Designing a nanobody against a Streptomyces histidine triad protein

An aspartate at the end of a helix marks this site on a histidine triad (HIT) family protein from Streptomyces, placing a negative charge beside a hydrophobic patch and an exposed strand. The binder is a nanobody, and numbering runs sequentially along each chain rather than by an antibody scheme. All structures and outcomes here are computed predictions, with no experiment behind them.

Target sequence: MTQRSPMECRRAAGLLPDRLMPDCPFCEINLGRAPATFVHEWSDAIAIVPLDPVVEGHTLVISKTHVTDFVTDPAVSASVMKRAAELAGDFPAGAMNLITSRGRAATQSVFHLHVHLVPRAENDGLALPWPTGRTEPTATPRRR

Starting binder: EVQLVESGGGLVQAGGSLRLSCVASGINVDLHIMAWYRQPPGNERDWVATIGRRSTSYADSVKGRFTVSRDNAKNTLYLQMNSLEPEDTATYYCWDHSHDIWGQGTLVTVSS

A model of the two together, with the target as the first chain:
């Protein structure tokens, strides 16, 4: 499984994205070398269920081209945003956050552009970077 | 509660066709992202096709041969499988993405 000549020829001919990193987990999924729970596939992106979803319906939309984050190549970022919006239109009606992060301080853990589609409901307990309500130390446990 | 029940599997010769059904209760199939998966004997589950309100998507191995669709009046998801090959032999499952609910599966065996 070390034959890369057909992919290298296709890459040089423009049939595959210019940048793929074999040891990147998202590149391995895009190359078909690692498993994932697929939701949708486009020519330029995939949608999968993350390993540790925070809510039901939590979905990642991932570029096929390996770029580190949403700043690295704005054209790739625009294509991922387009696909995320298309997929979000297929979700049941409701509230949603679309989140992408740059850098470890912003919680980026895989350095390959992806956006989170996170369905939201009132009182779902998910935090945002800005205050959303009452004092955190007195928050009632989710049960009762 | 959400339940998904697949049916329509069976034995078919290569080149043949089958239509699988997935009857849903507790959800409306036309409002949710639904998918078909298959598990070949001794292997992991593989994605086959997805249908949402506005779009469909297919794995490369089935494009042009399989079609996912739904009938809202019967609250049923379908997978039309044409030009079947022995490699399509698997247990087929429907999946509700929103609730992460799977059916029990229906076995398709394609003989050469």
């Amino acid at each position: 499984m070390t034959q890369r000549s057909p992919m290298e020829c296709r890459r040089a001919a423009g049939l595959l994205p210019d940048r793929l990193m074999p040891d990147c987990p998202f590149c391995e999924i895009n190359l078909g070398r690692a498993p994932a729970t697929f939701v949708h596939e486009w020519s330029d992106a995939i949608a999968i269920v993350p390993l540790d979803p925070v809510v039901e319906g939590h979905t990642l939309v991932i570029s096929k081209t390996h770029v580190t984050d949403f700043v690295t190549d704005p054209a790739v970022s625009a294509s991922v945003m387009k696909r995320a919006a298309e997929l979000a239109g297929d979700f049941p009606a409701g509230a949603m956050n679309l989140i992408t992060s740059r850098g470890r301080a912003a919680t980026q853990s895989v350095f390959h552009l992806h956006v989170h589609l996170v369905p939201r409901a009132e009182n779902d307990g998910l935090a945002l970077p800005w205050p959303t309500g009452r004092t955190e130390p007195t928050a009632t446990p989710r049960r009762r | 509660e959400v339940q998904l029940v697949e049916s329509g599997g069976g034995l078919v010769q290569a080149g043949g066709s089958l239509r699988l059904s997935c009857v849903a209760s507790g959800i409306n199939v036309d409002l949710h992202i639904m998918a078909w998966y298959r598990q070949p004997p001794g292997n992991e589950r593989d994605w086959v096709a997805t249908i949402g309100r506005r779009s469909t998507s297919y794995a490369d191995s089935v494009k042009g041969r399989f079609t996912v669709s739904r009938d809202n009046a019967k609250n049923t998801l379908y997978l039309q499988m044409n030009s079947l090959e022995p490699e399509d032999t698997a247990t087929y499952y429907c999946w509700d993405h929103s609730h992460d609910i799977w059916g029990q599966g229906t076995l398709v065996t394609v003989s050469s």

At the start, the binder's CDR2 loop hydrogen bonds to that aspartate, target Asp90, while CDR1 lies against target Asp90, Phe91 and Pro92. Binder Tyr37, Trp47, Thr50 and Ser57 line the target from Phe38 to Glu41, and Trp95 and His97 of CDR3 meet target Val39. Each mutant is made from the current lead, initially this design, and compared with it. All changes are in the binder.

Q: Does the p.Ile33Pro, p.Ser57Pro mutant show enhanced affinity over the current lead?

A: No, predicted affinity is greatly diminished. In the lead, binder Ile33 rests on target Asp90 and Phe91, while binder Ser57 touches target His40 and hydrogen bonds to the Glu41 backbone. The mutant has no reliable bound arrangement. Proline restricts the backbone and cannot donate a hydrogen bond, so either change could be responsible.

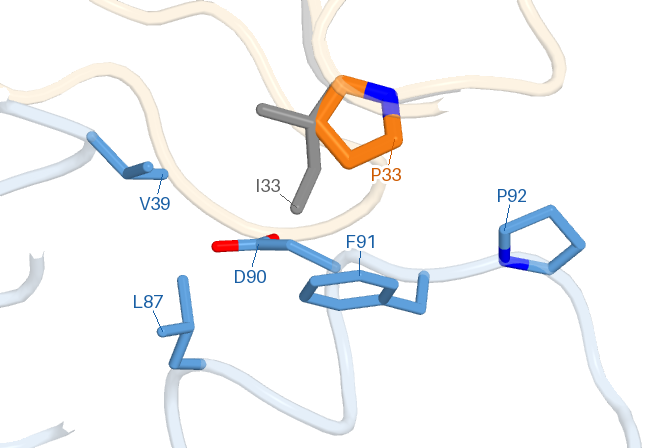
The p.Ile33Pro change, with the old side chain gray, the new one orange, and target residues including Asp90 and Phe91 blue. Dashes in these pictures mark polar contacts in a single prediction; the text counts only contacts that most of the models share.

Q: Does the p.Arg53Thr, p.Ser55Ala, p.Trp95Met mutant lose affinity for the target?

A: Yes, much of the predicted affinity is lost. Binder Arg53 and Ser55 normally hydrogen bond to target Asp90, and binder Trp95 covers target Thr37, Val39 and Val49. With a charge, a hydroxyl and a broad ring removed together, no convincing complex emerges, and the blame cannot be divided.

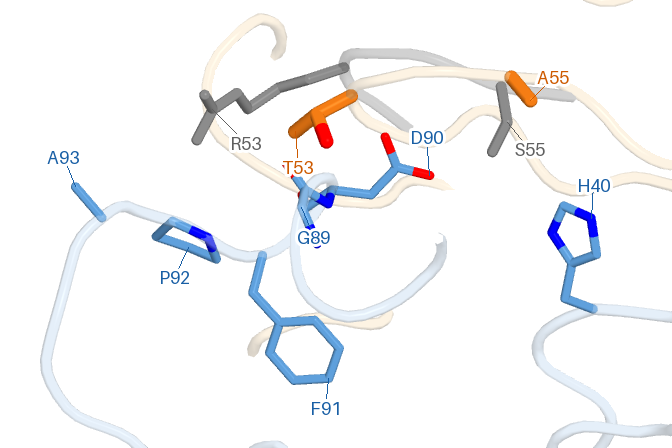
The p.Arg53Thr and p.Ser55Ala changes laid onto the earlier design's pose, near target Gly89, Asp90 and Phe91.

Q: Tell me plainly, does p.Gly52Leu help or harm binding?

A: It harms this lead's predicted binding severely. Binder Gly52 in CDR2 only grazes target Asp90, and the leucine mutant cannot be placed with confidence. So slight a contact does not explain the loss.

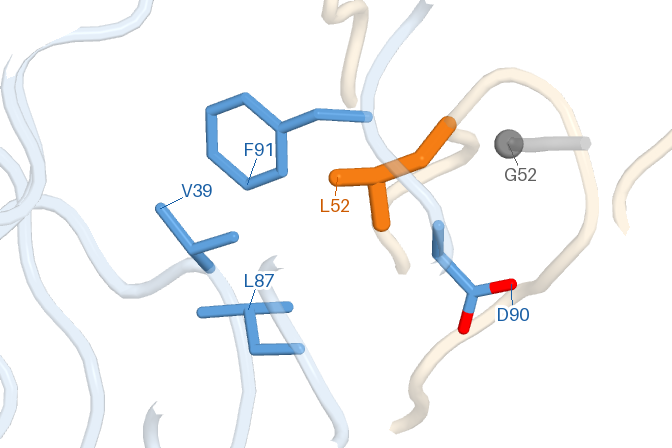
The p.Gly52Leu change near target Val39, Leu87, Asp90 and Phe91.

Q: What's the binding verdict on p.Ser55Asp?

A: Unfavorable: far weaker binding is predicted. Binder Ser55 hydrogen bonds to target Asp90, whereas the mutant finds no dependable fit. Two neighboring carboxylates probably repel each other.

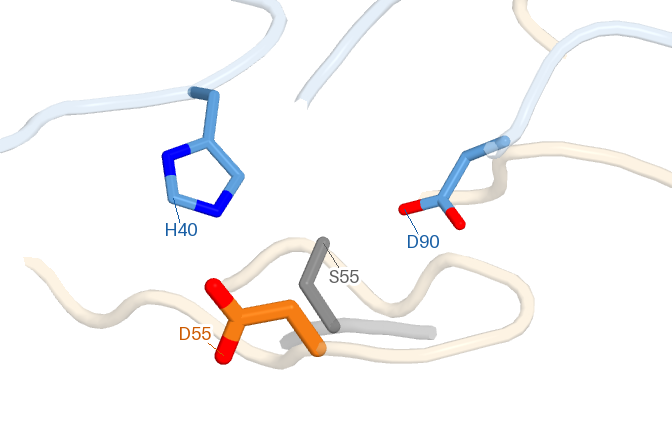
The p.Ser55Asp change beside target His40 and Asp90.

Q: Do p.Leu31Met and p.His97Trp make this a weaker binder?

A: Yes, a far weaker one in the model. Binder Leu31 hardly reaches the target, but binder His97 nestles among target Val39, Gly57 and Phe91 and hydrogen bonds to Thr59. The mutant's placement is uncertain. Tryptophan may be too large for that niche, though neither change is tested alone.

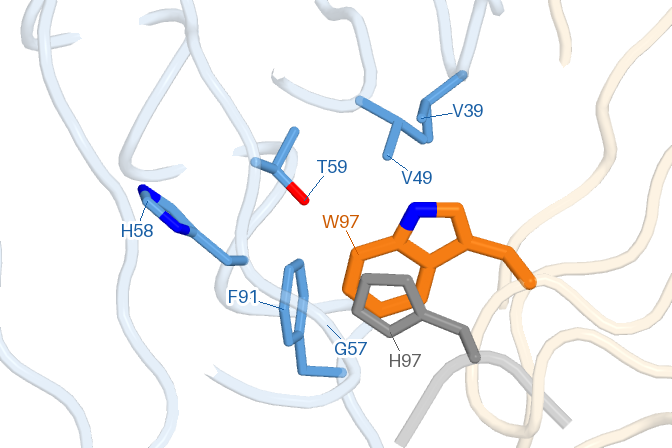
The p.His97Trp change among target Val39, Gly57, Thr59 and Phe91.

Q: Does the p.Gly52Ser mutant show enhanced affinity over the current lead?

A: No, predicted affinity is comparable, and the lead stays. The new hydroxyl hydrogen bonds to target Asp90, which glycine only brushes. Binder Arg53 and Arg54 meanwhile exchange their backbone hydrogen bonds to that aspartate for salt bridges, so gains and losses may cancel.

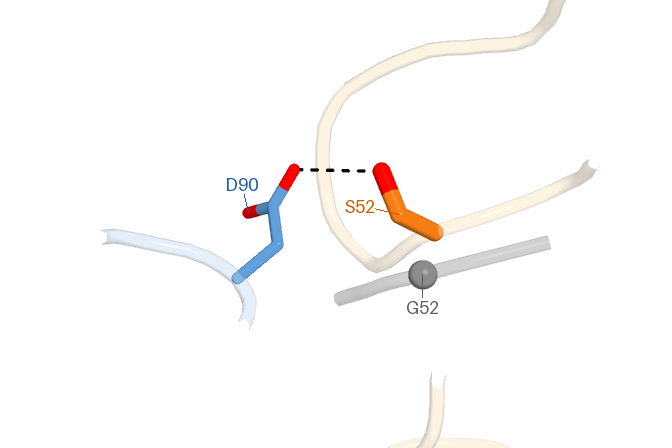
The p.Gly52Ser change beside target Asp90.

Q: Does the p.Thr50Val, p.Arg54Asn mutant lose affinity?

A: Yes, the computed loss is large. Binder Thr50 hydrogen bonds to the backbone of target Val39, and binder Arg54 contacts target Gly89 and Asp90. No trustworthy complex is found for the mutant. Valine has threonine's shape without its hydroxyl, and asparagine removes a positive charge near an acid; either could matter.

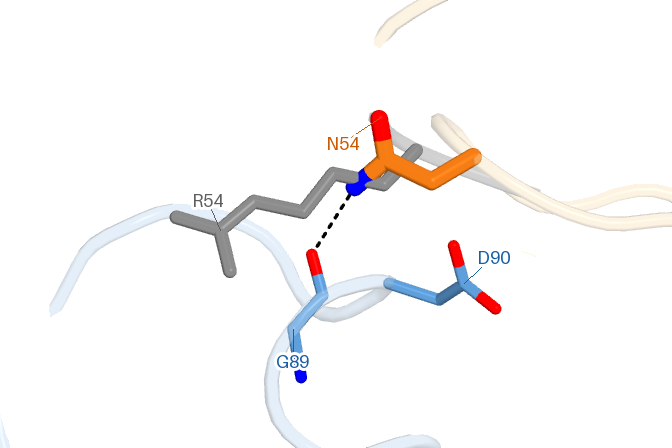
The p.Arg54Asn change near target Gly89 and Asp90.

Q: Plainly, do p.His32Met and p.Ser55Lys help or harm?

A: They do great harm to predicted binding. In the lead, binder His32 leans on target Pro92 and binder Ser55 bonds to target Asp90; the mutant has no well-defined binding mode. Lysine complements the aspartate's charge but may be too long here, and the methionine could also contribute.

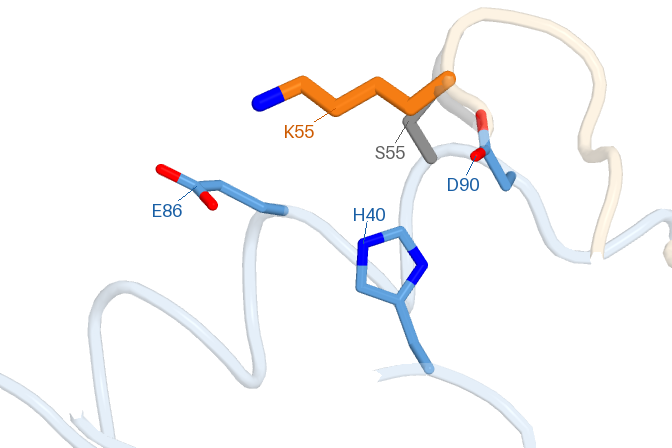
The p.Ser55Lys change near target His40, Glu86 and Asp90.

Q: What's the verdict on p.Leu31Ser with p.Asp100Asn?

A: Favorable: stronger binding is predicted, and this mutant becomes the current lead. Binder residue 31 skims target Phe91 and Pro92 before and after, and binder residue 100 makes no lasting contact in either form. The backbone of binder Ser55 gains a hydrogen bond to target Asp90. The changed residues' own contacts do not explain the benefit, which may be indirect.

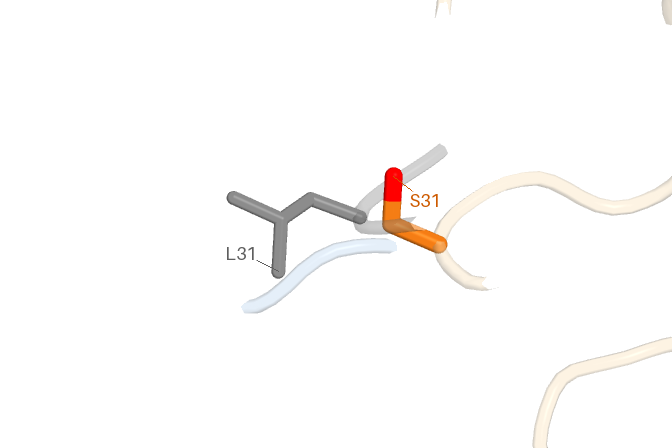
The p.Leu31Ser change, with no target residue close enough to draw.

Q: Do p.His97Phe and p.Ser98Val make this a weaker binder?

A: Yes, it is predicted to be weaker. Binder Phe97 keeps histidine's packing and adds target Val49, but cannot hydrogen bond to target Thr59. Binder Val98 settles against target Phe91 and Pro92, while binder His32 leaves target Pro92 and binder Trp95 leaves target Val39. The added hydrophobic contact apparently fails to repay these losses.

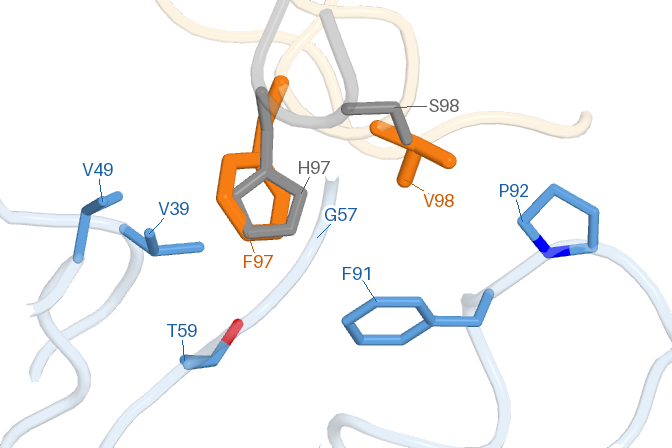
The p.His97Phe and p.Ser98Val changes near target Val39, Thr59, Phe91 and Pro92.

Q: Does the p.Ser57Gln mutant show enhanced affinity?

A: No, modelled affinity is sharply diminished. Glutamine gains a hydrogen bond to target His40 but loses serine's bond to the backbone of target Glu41. This suggests that a short side chain fits best so close to the strand.

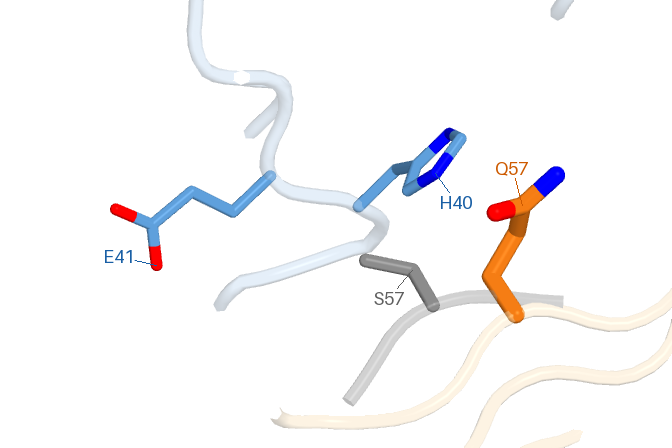
The p.Ser57Gln change beside target His40 and Glu41.

Q: Does the p.Ser31Thr, p.Thr50Arg, p.Ser98Leu mutant lose affinity?

A: Yes, predicted affinity falls steeply. Binder Arg50 keeps the bond to target Val39 and adds a hydrogen bond to His40 and a salt bridge to Asp90. Binder Leu98 engages target Glu56 and Gly57, while binder Thr31 stays peripheral. However, the nanobody shifts, and its Trp47 comes away from target Phe38, His40 and Glu41. Losing that framework packing may outweigh the new bonds.

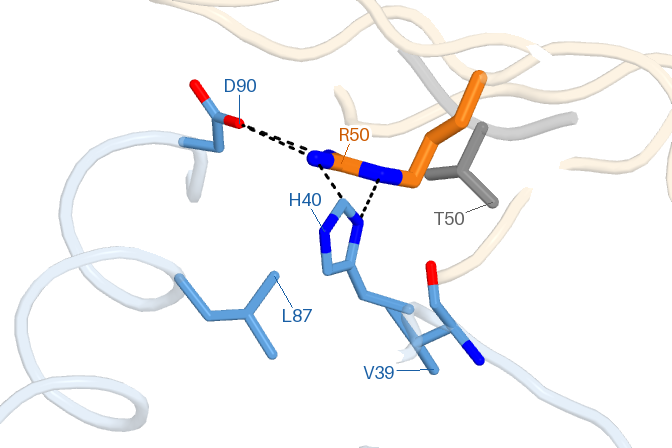
The p.Thr50Arg change among target Val39, His40, Leu87 and Asp90.

Q: Tell me plainly, do p.His32Arg, p.Arg54Lys and p.Ser98Phe help or harm?

A: They help predicted binding, and all three enter the current lead. Where serine makes only glancing contact, binder Phe98 lies against target Glu56, Gly57, Phe91, Pro92 and Pro119, and its backbone hydrogen bonds to that of Gly57. Binder His99 gains a bond to target Glu56. Binder Arg32 still rests on target Pro92, and binder Lys54 keeps the backbone bond to target Asp90 but lets go of Gly89. Filling a hollow with the aromatic ring is a plausible cause, although that change is not isolated.

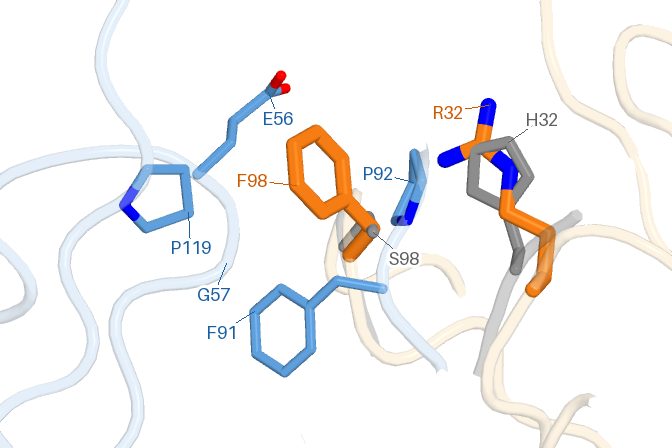
The p.Ser98Phe and p.His32Arg changes near target Glu56, Gly57, Phe91, Pro92 and Pro119.

Q: What's the binding verdict on p.Arg53Pro, p.Ser55Val and p.Phe98Val?

A: Unfavorable: weaker binding is expected. Binder Pro53 lacks arginine's hydrogen bonds to target Gly89 and Asp90, though binder Val55 adds packing against target His40, Leu87 and Asp90. Binder Val98 reaches only target Pro92, and binder His99 loses its bond to target Glu56. The emptied hollow and missing bonds may both contribute.

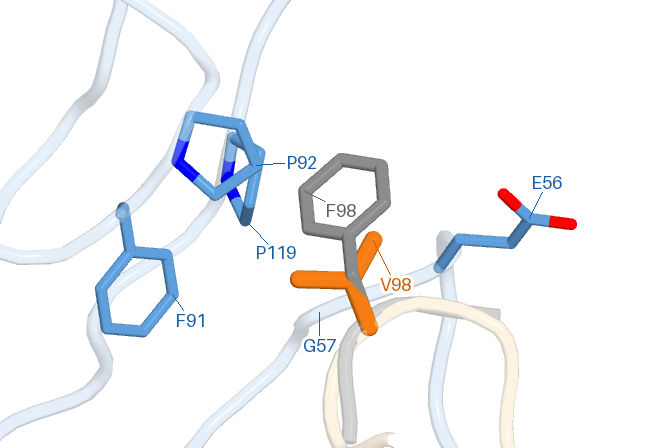
The p.Phe98Val change near target Glu56, Gly57, Phe91, Pro92 and Pro119.

Q: Do p.Ile33Val and p.Ser57Asn make this a weaker binder?

A: Yes, far weaker by prediction. Binder Ile33 spans target Leu87, Asp90 and Phe91, but the shorter valine touches only Phe91. Binder Asn57 retains serine's contacts and adds a bond to target His40, while CDR3 loses hydrogen bonds to target Glu56 and Gly57. These modest changes may together disturb how the loops sit.

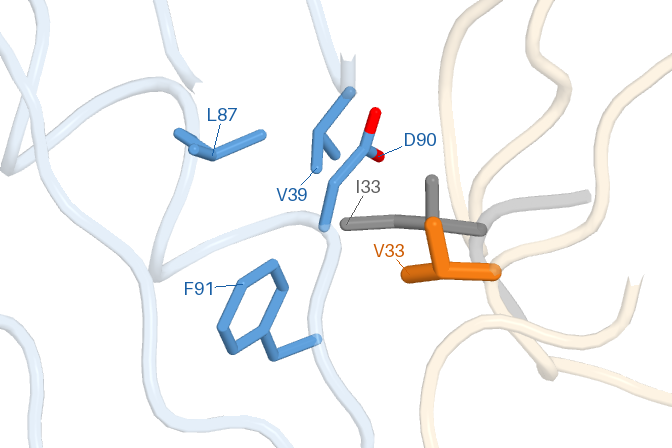
The p.Ile33Val change near target Val39, Leu87, Asp90 and Phe91.

Q: Does the p.Ser31Val, p.Ile33Tyr mutant show enhanced affinity over the current lead?

A: No, computed affinity is much diminished. Binder Val31 remains at the fringe, while binder Tyr33 gains target Val39 and His40 but gives up Phe91. Binder Lys54 and Ser55 lose their hydrogen bonds to target Asp90, although binder Arg53 forms a salt bridge with it. The bulky ring may unsettle the neighboring CDR2 loop.

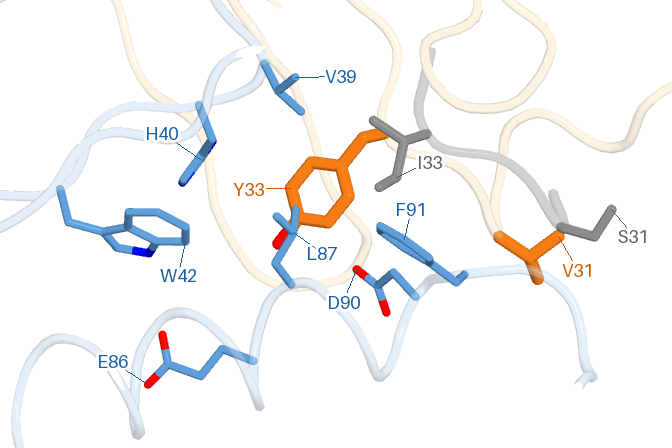
The p.Ile33Tyr and p.Ser31Val changes with target Val39, His40, Leu87, Asp90 and Phe91.

Q: Does the p.Thr50Val, p.Phe98Tyr mutant lose affinity?

A: Yes, a large loss is predicted. Binder Val50 still touches target Val39 but cannot bond to its backbone, and binder Trp95 loses contact with that residue. Binder Tyr98 keeps most of phenylalanine's contacts, trading target Phe91 for Ala93. Removing a paired hydroxyl could be costly, as could adding one to a largely hydrophobic hollow.

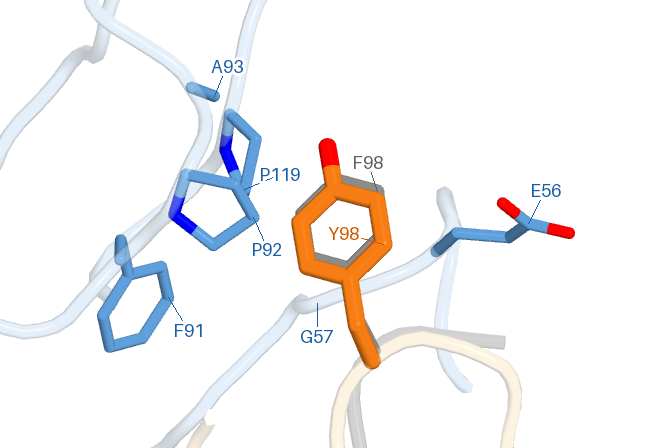
The p.Phe98Tyr change near target Phe91, Pro92, Ala93 and Pro119.

Q: Plainly, does p.Gly52Leu help or harm the current lead?

A: It helps predicted binding, and the change is kept. Where glycine merely skims target Asp90, leucine fits against target His40 and Leu87. Binder Ser55 moves its hydrogen bond from target Asp90 to His40, binder Lys54 releases the aspartate, and binder Arg53 gains a salt bridge to it. The same change is very damaging in the starting design, so its value depends on the intervening changes. They may let CDR2 accommodate leucine, though which of them matters is unknown.

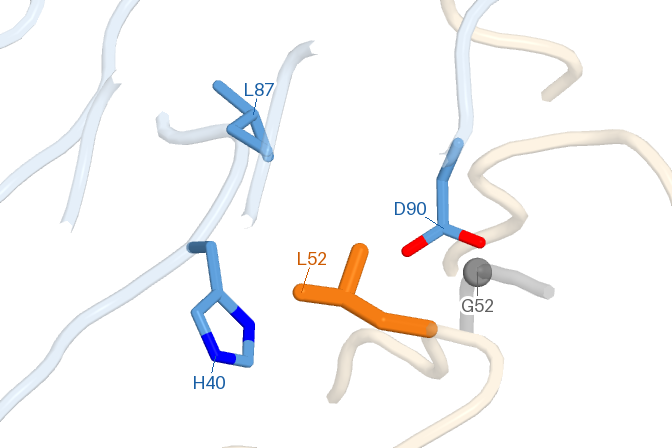
The p.Gly52Leu change beside target His40, Leu87 and Asp90.

The best design overall carries p.Leu31Ser, p.His32Arg, p.Gly52Leu, p.Arg54Lys, p.Ser98Phe and p.Asp100Asn. It is predicted to bind far better than the start, with a confidently modelled interface.

Final binder: EVQLVESGGGLVQAGGSLRLSCVASGINVDSRIMAWYRQPPGNERDWVATILRKSTSYADSVKGRFTVSRDNAKNTLYLQMNSLEPEDTATYYCWDHFHNIWGQGTLVTVSS

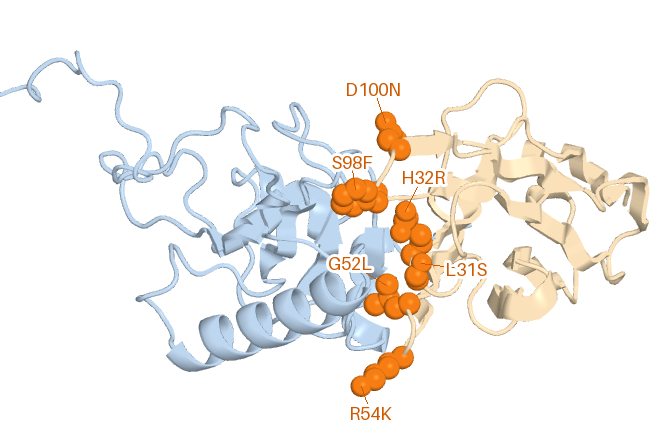
The final complex, with the target pale blue, the binder pale orange and the side chains that differ from the start as orange spheres.

The predictions favor a binder that combines short polar side chains along the target's strand with well-fitted hydrophobic ones beside it. Binder Thr50 and Ser57 hydrogen bond to the target backbone at Val39 and Glu41, supported by binder Tyr37 and Trp47 at target Phe38. In CDR3, Trp95 supplies broad packing, His97 both packs and bonds to target Thr59, and phenylalanine at 98 fills the hollow by target Phe91, Pro92 and Pro119. Near the target's helix, the favored binder residues are isoleucine at 33, arginine at 53 to pair with target Asp90, serine at 55 and, in the improved background, leucine at 52.

The predictions disfavor an acid at binder position 55 and glutamine at 57. Mutants that replace binder Ile33, Thr50 or His97 also fare poorly, although each carries other changes. Extra contacts appear to be a poor trade when they cost a hydrogen bond to the target's strand or pull the framework away, and a change that fails in one background can be worth trying again in another.